The binder covers a largely hydrophobic surface of the PhoH-like protein, made up of a helical stretch, a neighbouring strand and the loops around them, with charged side chains along the rim. It is a 74-residue minibinder that lays two helices across this site. All structures and binding effects described here come from computation, and none has been measured.

Target sequence: MRHSNRQARQDRRKDKFSAGRQVTPKAEPELKKPITPKGRFQKDLLNAIHQHQAVFVNAPAGTGKTFVVMSTAIDWLKQGKIDKIILSRPTVGMGNSIGLLPGTIREKFEPFLAALVQVVKDRYGHGFYETQLGCGNIEFVPLEYVRGRSFENAVVIVDEFQNTDIETAYTIMTRTGEGSKLYCLGDISQNDMKSRETGLNWAIEFIDRHELFDFADYVEGTSDDIVRSDLCKAVVKAREKDLEG

Starting binder sequence: GMSEEDKKALEVFIKIMKQFFESEFNFYKAQGASKEALKEFKKEFKELVKKFIKLFGADGDNEEFNDFVDSQPD

A model of the two together, with the target as the first chain:
């Protein structure tokens, strides 16, 4: 196995930021347990992201693909195994007119915001997030700007990858530098590009055809892997509690 | 009625939403989105975030976030 799961060391970053936060290092207990996969898809996904530098995921909404990957990257950032998380999305089809219709904005952003709410409410203390955001260790970058940037000891997460073309997928794969990890998440059935082949399904076929499993993997889920989940129940219950108050 | 944990979680969420909004908004502006489209983007994004703010037990209208969004040049 030539794939590397080398974890980053946190020497430089900890020295810069920990001085102001060391007053209560043990006052903030572990707020959440490590990710426990719910079903075979999530187990396969966790295994893949721990074993490969790049992972491409094709699965429906509701399978937990975004939460699992984000939570794992956050765990690694907390542990000092990586220095930075880059969150990205393609913007194909969001020019002057189409991407700004009211329903379109909700459709494009609501699932991502739901995953973020879950991560913020369920993983680690709030001081951790304030520090990481303040120092730029969690960053949102449009996909077009990910090209040409050097990310060392970083995880790059690209959501909605079914909305990329082949050239974009190829470029992203070739620009992933040493020490960085790339996780591309999507649902081929939600392809808005009307192309016979998107970057997501091309990348999966490309990896399989050329047997690139030393460097990359793919994980697929179906509607059978949709979790009527602790996430869904937690969000609904929190909303019900809010409406009662 | 918000717990201290929920207040702190909301503060983090708002910081994240500011960064996320700024990244997306500036990208659409750089791609040539019209002034009218950018104003509609602001309006729709605030309404979407309001929905999620309520999940923390708040009113949904967050002055810090709304002022930040309204201050972004279109």
């Amino acid at each position: 196995m030539r794939h590397s799961n080398r974890q980053a060391r946190q020497d430089r970053r900890k020295d810069k930021f920990s001085a102001g936060r060391q007053v209560t290092p043990k006052a903030e207990p572990e707020l959440k347990k490590p990710i426990t996969p719910k079903g075979r898809f999530q187990k396969d996904l966790l295994n893949a992201i721990h074993q490969h530098q790049a992972v491409f995921v094709n699965a429906p909404a509701g399978t937990g693909k975004t939460f699992v990957v984000m939570s794992t990257a956050i765990d690694w950032l907390k542990q000092g195994k990586i220095d930075k998380i880059i969150l990205s999305r393609p913007t194909v089809g969001m020019g002057n007119s189409i991407g700004l219709l009211p329903g379109t904005i909700r459709e494009k952003f609501e699932p991502f915001l739901a995953a973020l709410v879950q991560v913020v409410k369920d993983r680690y203390g709030h001081g951790f997030y304030e520090t990481q955001l303040g120092c730029g260790n969690i960053e949102f970058v449009p996909l077009e700007y990910v090209r040409g940037r050097s990310f060392e000891n970083a995880v790059v997460i690209v959501d909605e990858f079914q909305n990329t073309d082949i050239e974009t997928a190829y470029t992203i794969m070739t620009r992933t530098g040493e020490g960085s990890k790339l996780y591309c998440l999507g649902d081929i059935s939600q392809n808005d590009m009307k192309s016979r082949e998107t970057g997501l399904n091309w990348a999966i076929e490309f990896i399989d055809r050329h047997e690139l499993f030393d460097f990359a993997d793919y994980v697929e889920g179906t509607s059978d892997d949709i979790v009527r989940s602790d996430l869904c129940k937690a969000v609904v219950k929190a909303r019900e509690k809010d409406l009662e108050g | 009625g918000m717990s201290e944990e929920d207040k702190k979680a909301l503060e983090v969420f708002i910081k994240i939403m500011k960064q996320f909004f700024e990244s997306e908004f500036n990208f659409y502006k750089a791609q040539g989105a019209s002034k009218e489209a950018l104003k509609e983007f602001k309006k729709e994004f605030k309404e979407l975030v309001k929905k999620f703010i309520k999940l923390f037990g708040a009113d949904g209208d967050n002055e810090e976030f709304n002022d930040f969004v309204d201050s972004q040049p279109d």

Each variant is made from the template, meaning the best design so far, and compared with it. Mutations are always in the binder.

## Glu40 to Gln

The predicted interaction between the target and the Glu40 to Gln variant benefits greatly. On helix 2, the glutamate only grazes target Leu100 and Pro102, and the glutamine grazes just Leu100. Further along, binder Glu44 gains a hydrogen bond to the backbone of target Ile105, while binder Phe45 and Leu48 gain packing against target Ile105 and Arg106, respectively. Binder Tyr28 loses target Thr91. Removing a charge beside a nonpolar loop may let the helix settle better. This variant becomes the template.

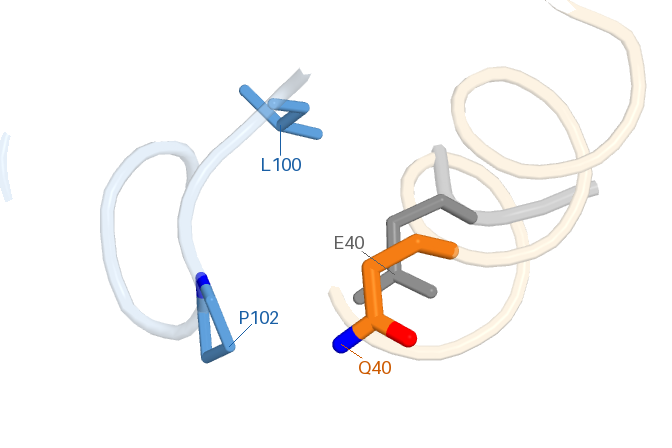
Glu40 to Gln, with the old side chain in gray, the new one in orange, and target Leu100 and Pro102 in blue. These views use one predicted model apiece and draw its polar contacts as dashes; the text counts only contacts that most of the models share.

## Phe20 to Tyr, Phe27 to Ile

By the model's reckoning, the variant with Phe20 to Tyr and Phe27 to Ile is a far weaker binder than the template. On helix 1, Tyr20 keeps the packing against target Arg89, Phe109, Phe112, Leu113 and Phe140, and adds a hydrogen bond to Arg89. Ile27 holds target Thr91 but loses Val92 and Gly93. The cost could come from a hydroxyl in a mostly nonpolar pocket, the missing ring at 27, or both.

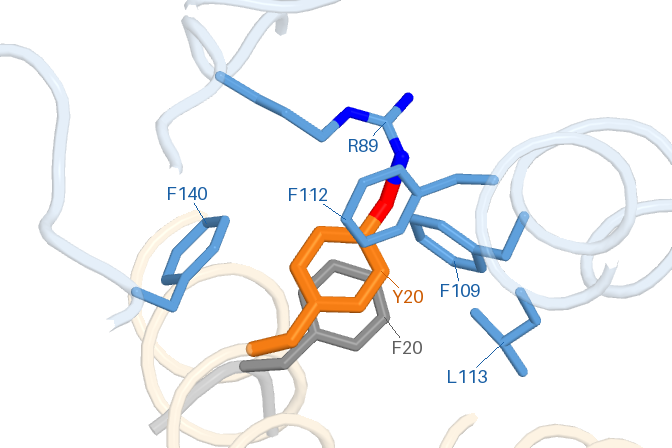
Phe20 to Tyr among target Arg89, Phe109, Phe112, Leu113 and Phe140.

## Phe52 to Val

If Phe52 to Val goes ahead, the template is expected to remain the better binder. From helix 2, the phenylalanine spans target Glu110, Leu113, Ala114 and Val117, whereas valine reaches only Leu113. That lost coverage apparently outweighs a new hydrogen bond from binder Glu11 to target His126 and a salt bridge from binder Lys15 to target Glu130.

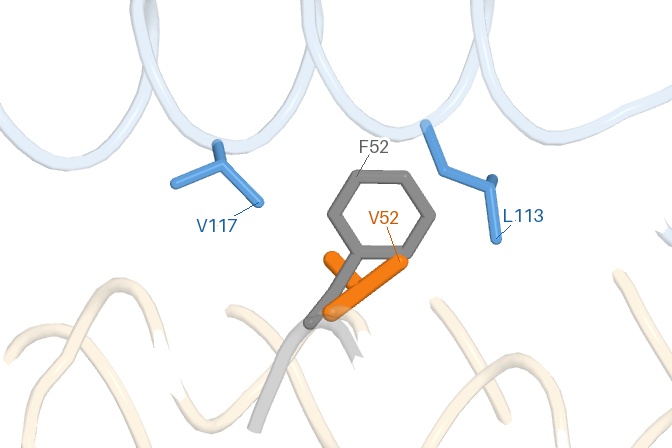
Phe52 to Val beside target Leu113 and Val117, with the old binder laid onto the new pose.

## Phe20 to Glu, Glu24 to Ile

Swapped into the template, Phe20 to Glu and Glu24 to Ile severely impair predicted binding. In the template, Phe20 fills the target's aromatic pocket and Glu24 rests against target Phe109. The variant cannot be placed reliably, so its contacts are unknown. Burying a carboxylate among nonpolar residues is a plausible cause, although Ile24 may contribute.

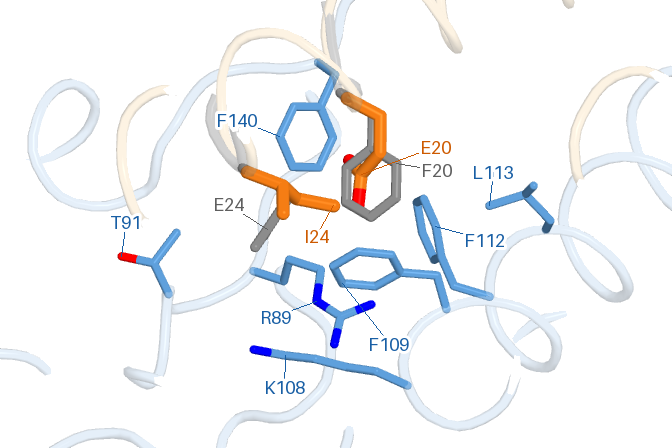
Phe20 to Glu and Glu24 to Ile, laid onto the earlier design's pose near target Arg89, Phe109, Phe112 and Phe140.

## Lys8 to His, Phe52 to Asn

With Lys8 to His and Phe52 to Asn, the modelled interaction suffers badly. Lys8, on helix 1, has no consistent partner in this template, while histidine lies against target His126 and Glu130. Asn52 merely brushes target Leu113, Ala114 and Val117. A short polar amide probably replaces the ring poorly on this nonpolar patch, though its effect is not isolated.

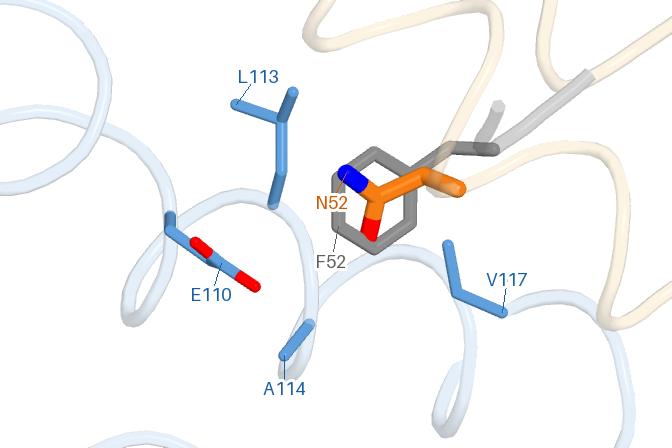
Phe52 to Asn with target Glu110, Leu113, Ala114 and Val117.

## Ser23 to Leu

The model rates the Ser23 to Leu variant a much weaker binder than the template. The serine, on helix 1, sits against target Phe140 and Pro142, and leucine keeps both while adding Val141. These contacts do not explain the drop. A small polar residue may simply fit better this close to the target strand.

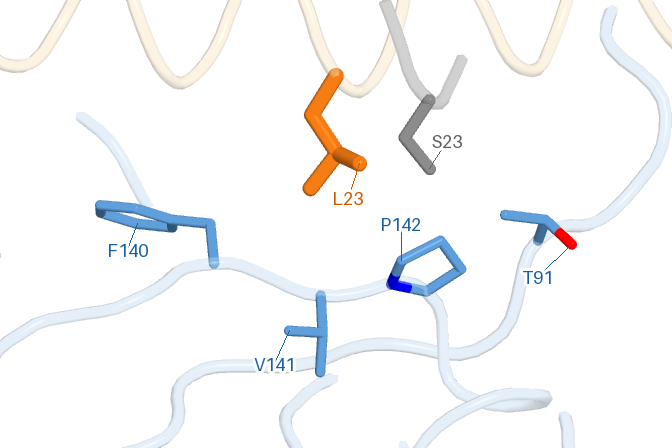
Ser23 to Leu with target Thr91, Phe140, Val141 and Pro142.

## Ile16 to Ala, Phe56 to Ile

If Ile16 to Ala and Phe56 to Ile go ahead, the template is predicted to be the better binder by far. Ile16 on helix 1 meets target Leu87, Leu116 and Ile138, and Phe56 on helix 2 covers target Val117 and Lys121. No trustworthy arrangement emerges for the variant. Trimming hydrophobic side chains on both helices may leave too little to seat the binder.

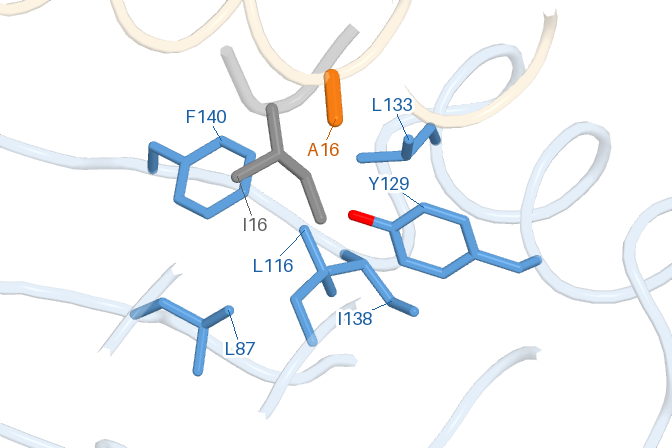
Ile16 to Ala with target residues including Leu87, Leu116, Ile138 and Phe140.

## Gln40 to Val, Lys51 to Leu

Introduced into the template, Gln40 to Val and Lys51 to Leu sharply reduce computed binding. Val40 remains peripheral, skimming target Gly99 and Leu100. On helix 2, Lys51 forms a salt bridge with target Glu110, while lying near the like charge of Arg106. Leucine gives up both and touches target Asp242. Losing the bridge may matter, as may valine's poor helix propensity.

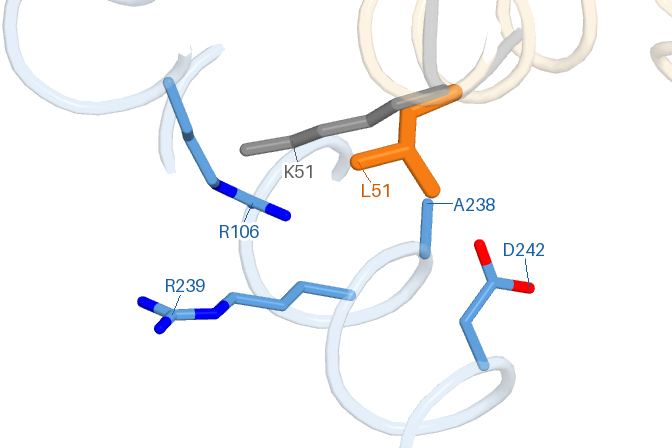
Lys51 to Leu with target Arg106, Ala238, Arg239 and Asp242, the old binder laid onto the new pose.

## Ser23 to Trp, Gly32 to Trp

The computed interaction between the target and the variant with Ser23 to Trp and Gly32 to Trp suffers. Trp23 meets target Phe140 and Pro142, as serine does, and loop position 32 finds no lasting partner before or after. Binder Glu24 gains a salt bridge to target Arg89, but binder Phe20 loses that arginine, and binder Glu44 and Phe45 lose interactions with target Ile105. The added bulk seems to disturb the seating of both helices.

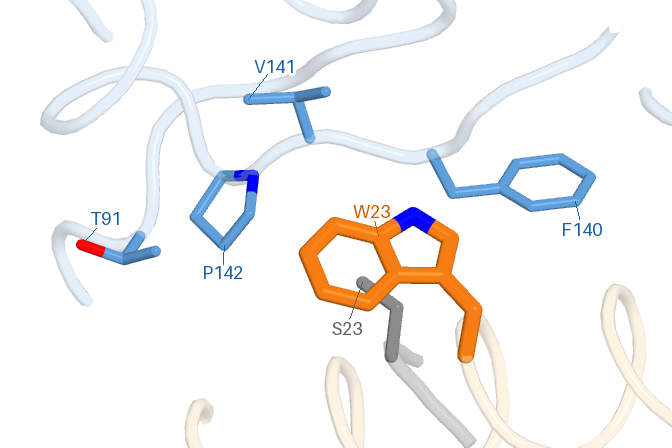
Ser23 to Trp with target Thr91, Phe140, Val141 and Pro142.

## Ile16 to Leu

By the model's reckoning, the Ile16 to Leu variant is a stronger binder than the template. The side chain trades target Leu87, Leu116 and Ile138 for Leu133 and Phe140. Leucine has the same hydrophobic bulk but branches further from the backbone, which may suit both this surface and the binder's helix. The template now carries Leu16 and Gln40.

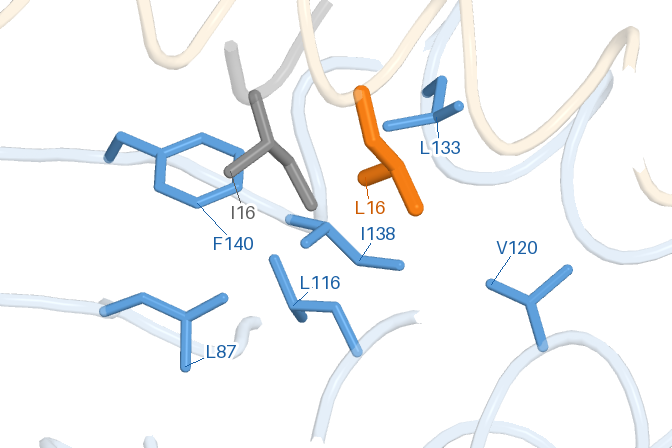
Ile16 to Leu among target Leu87, Leu116, Val120, Leu133, Ile138 and Phe140.

## Phe41 to Val, Phe52 to Tyr

Should Phe41 to Val and Phe52 to Tyr go ahead, the template is expected to be much the better binder. Position 41, on helix 2, moves from target Ile105 to Leu100. Tyr52 hydrogen-bonds to target Glu110 but leaves Ala114 and Val117. The binder shifts as a whole, and its Leu16 and Gln19 lose target Phe140. Either mutation could drive this movement, which new polar contacts with target Lys108 apparently fail to offset.

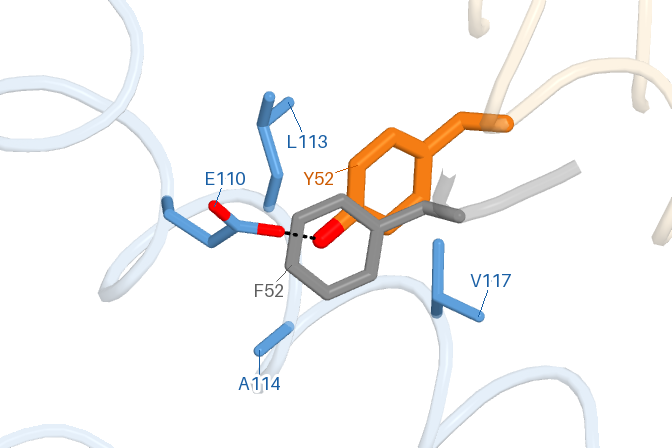
Phe52 to Tyr with target Glu110, Leu113, Ala114 and Val117.

## Lys8 to Ala, Gln19 to Glu

Swapped into the template, Lys8 to Ala and Gln19 to Glu boost predicted binding. Lys8 lies against target His126 in this template, whereas alanine lightly touches Gly125. Glu19, also on helix 1, keeps glutamine's contact with target Phe140. Binder Leu16 exchanges target Leu133 for Ile138, binder Phe56 gains target Val120, and binder Glu24 loses target Arg89. The benefit may come from this repacking, and neither mutation can be credited alone. Both join the template.

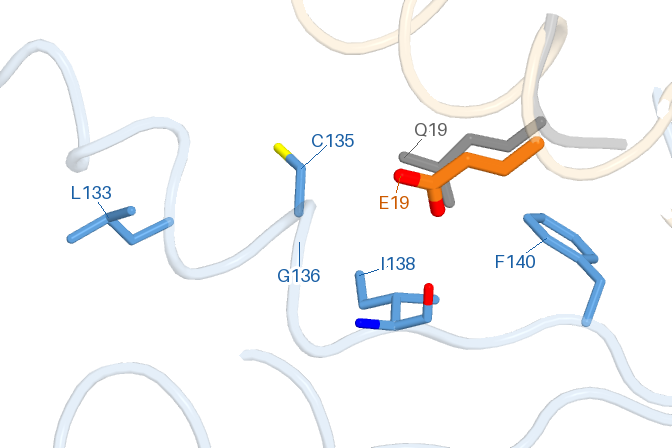
Gln19 to Glu with target Leu133, Cys135, Gly136, Ile138 and Phe140.

## Glu36 to Met

The modelled interaction is essentially unaffected by Glu36 to Met. Neither side chain at this helix 2 position engages the target consistently, which probably explains the indifference. The template keeps Glu36.

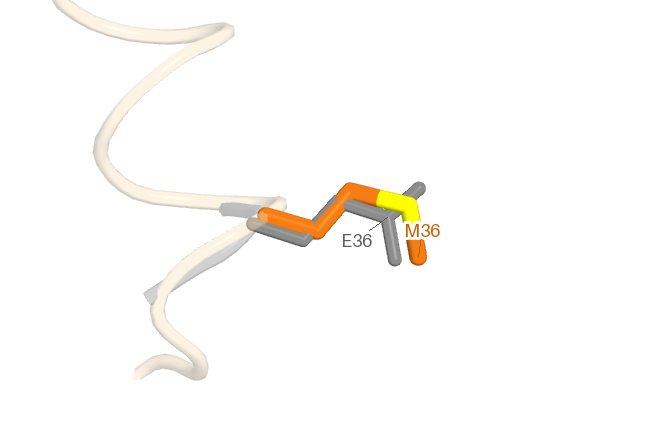
Glu36 to Met, with no target residue near enough to draw.

## Phe52 to Ile

In the model, the Phe52 to Ile variant is a far weaker binder than the template. Like valine, isoleucine retains only target Leu113. Binder Phe45 and Phe56 also lose target Ile105 and Val120, respectively. Hydrophobicity alone appears insufficient here without the ring's reach and flat face.

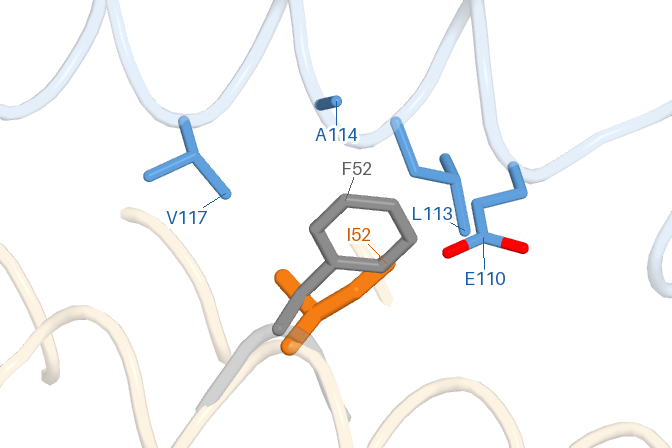
Phe52 to Ile with target Glu110, Leu113, Ala114 and Val117.

## Leu55 to Pro

If Leu55 to Pro goes ahead, the template is predicted to stay the better binder. Proline preserves the contact with target Val117 and the backbone hydrogen bond to target Lys121, but binder Phe41 and Phe45 lose target Phe109 and Ile105, respectively. Lacking a backbone amide hydrogen, proline may distort helix 2 and loosen distant packing.

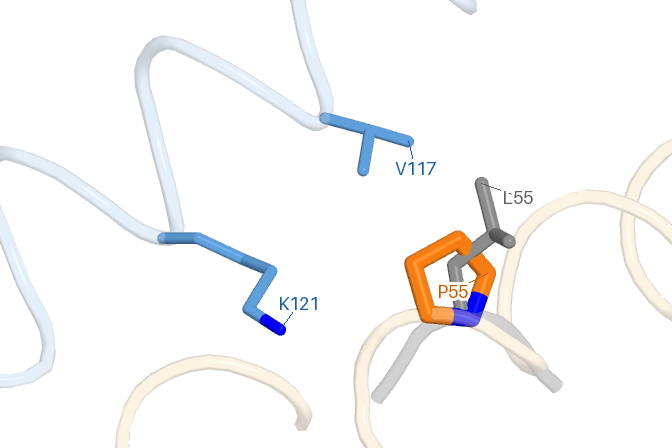
Leu55 to Pro beside target Val117 and Lys121, with the old binder laid onto the new pose.

## Ala9 to Lys, Lys15 to Arg

Placed in the template, Ala9 to Lys and Lys15 to Arg leave computed binding about the same. On helix 1, Lys9 replaces alanine's glancing contacts with packing against target Lys121 and Tyr124 and a hydrogen bond to the Lys121 backbone. Arg15 gives up target Cys135 and only skims Glu130 and Gly134. Gain and loss may cancel, or both may matter little. Neither mutation is kept.

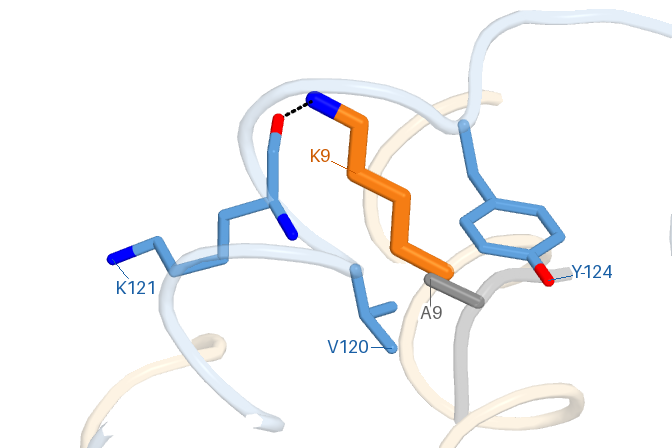
Ala9 to Lys with target Val120, Lys121 and Tyr124.

## What the target wants

The best design carries Lys8 to Ala, Ile16 to Leu, Gln19 to Glu and Glu40 to Gln. It is predicted to bind far better than the starting design, with a confidently modelled interface.

Final binder sequence: GMSEEDKAALEVFIKLMKEFFESEFNFYKAQGASKEALKQFKKEFKELVKKFIKLFGADGDNEEFNDFVDSQPD

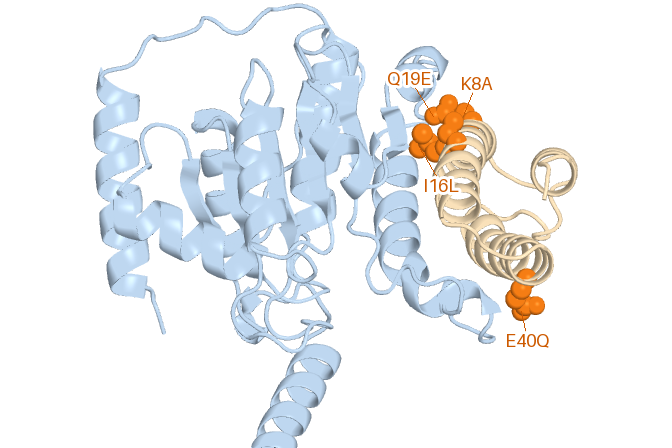
The final complex, with the target in pale blue, the binder in pale orange and the mutated side chains as orange spheres.

The predictions favor a hydrophobic core shared by both helices. Binder Phe20 occupies the pocket around target Phe109, Phe112, Leu113 and Phe140, while binder Phe52 spans the target helix from Glu110 to Val117. The case for phenylalanine is firmest at 52, where single mutations isolate it. Binder Phe20, Phe27, Phe41 and Phe56 also look worth keeping, though each is changed only alongside another mutation.

Around that core, the models prefer leucine to isoleucine at binder position 16, a small serine at 23 and neutral glutamine at 40. They favor Ala8 with Glu19 as a pair, and the best design retains Lys51 opposite target Glu110 and Glu44 against the target backbone from Gly103 to Ile105. The predictions argue against shrinking the core side chains or making them polar, adding bulk at 23, or placing proline at 55. An extra hydrogen bond or salt bridge is not expected to repay lost hydrophobic packing.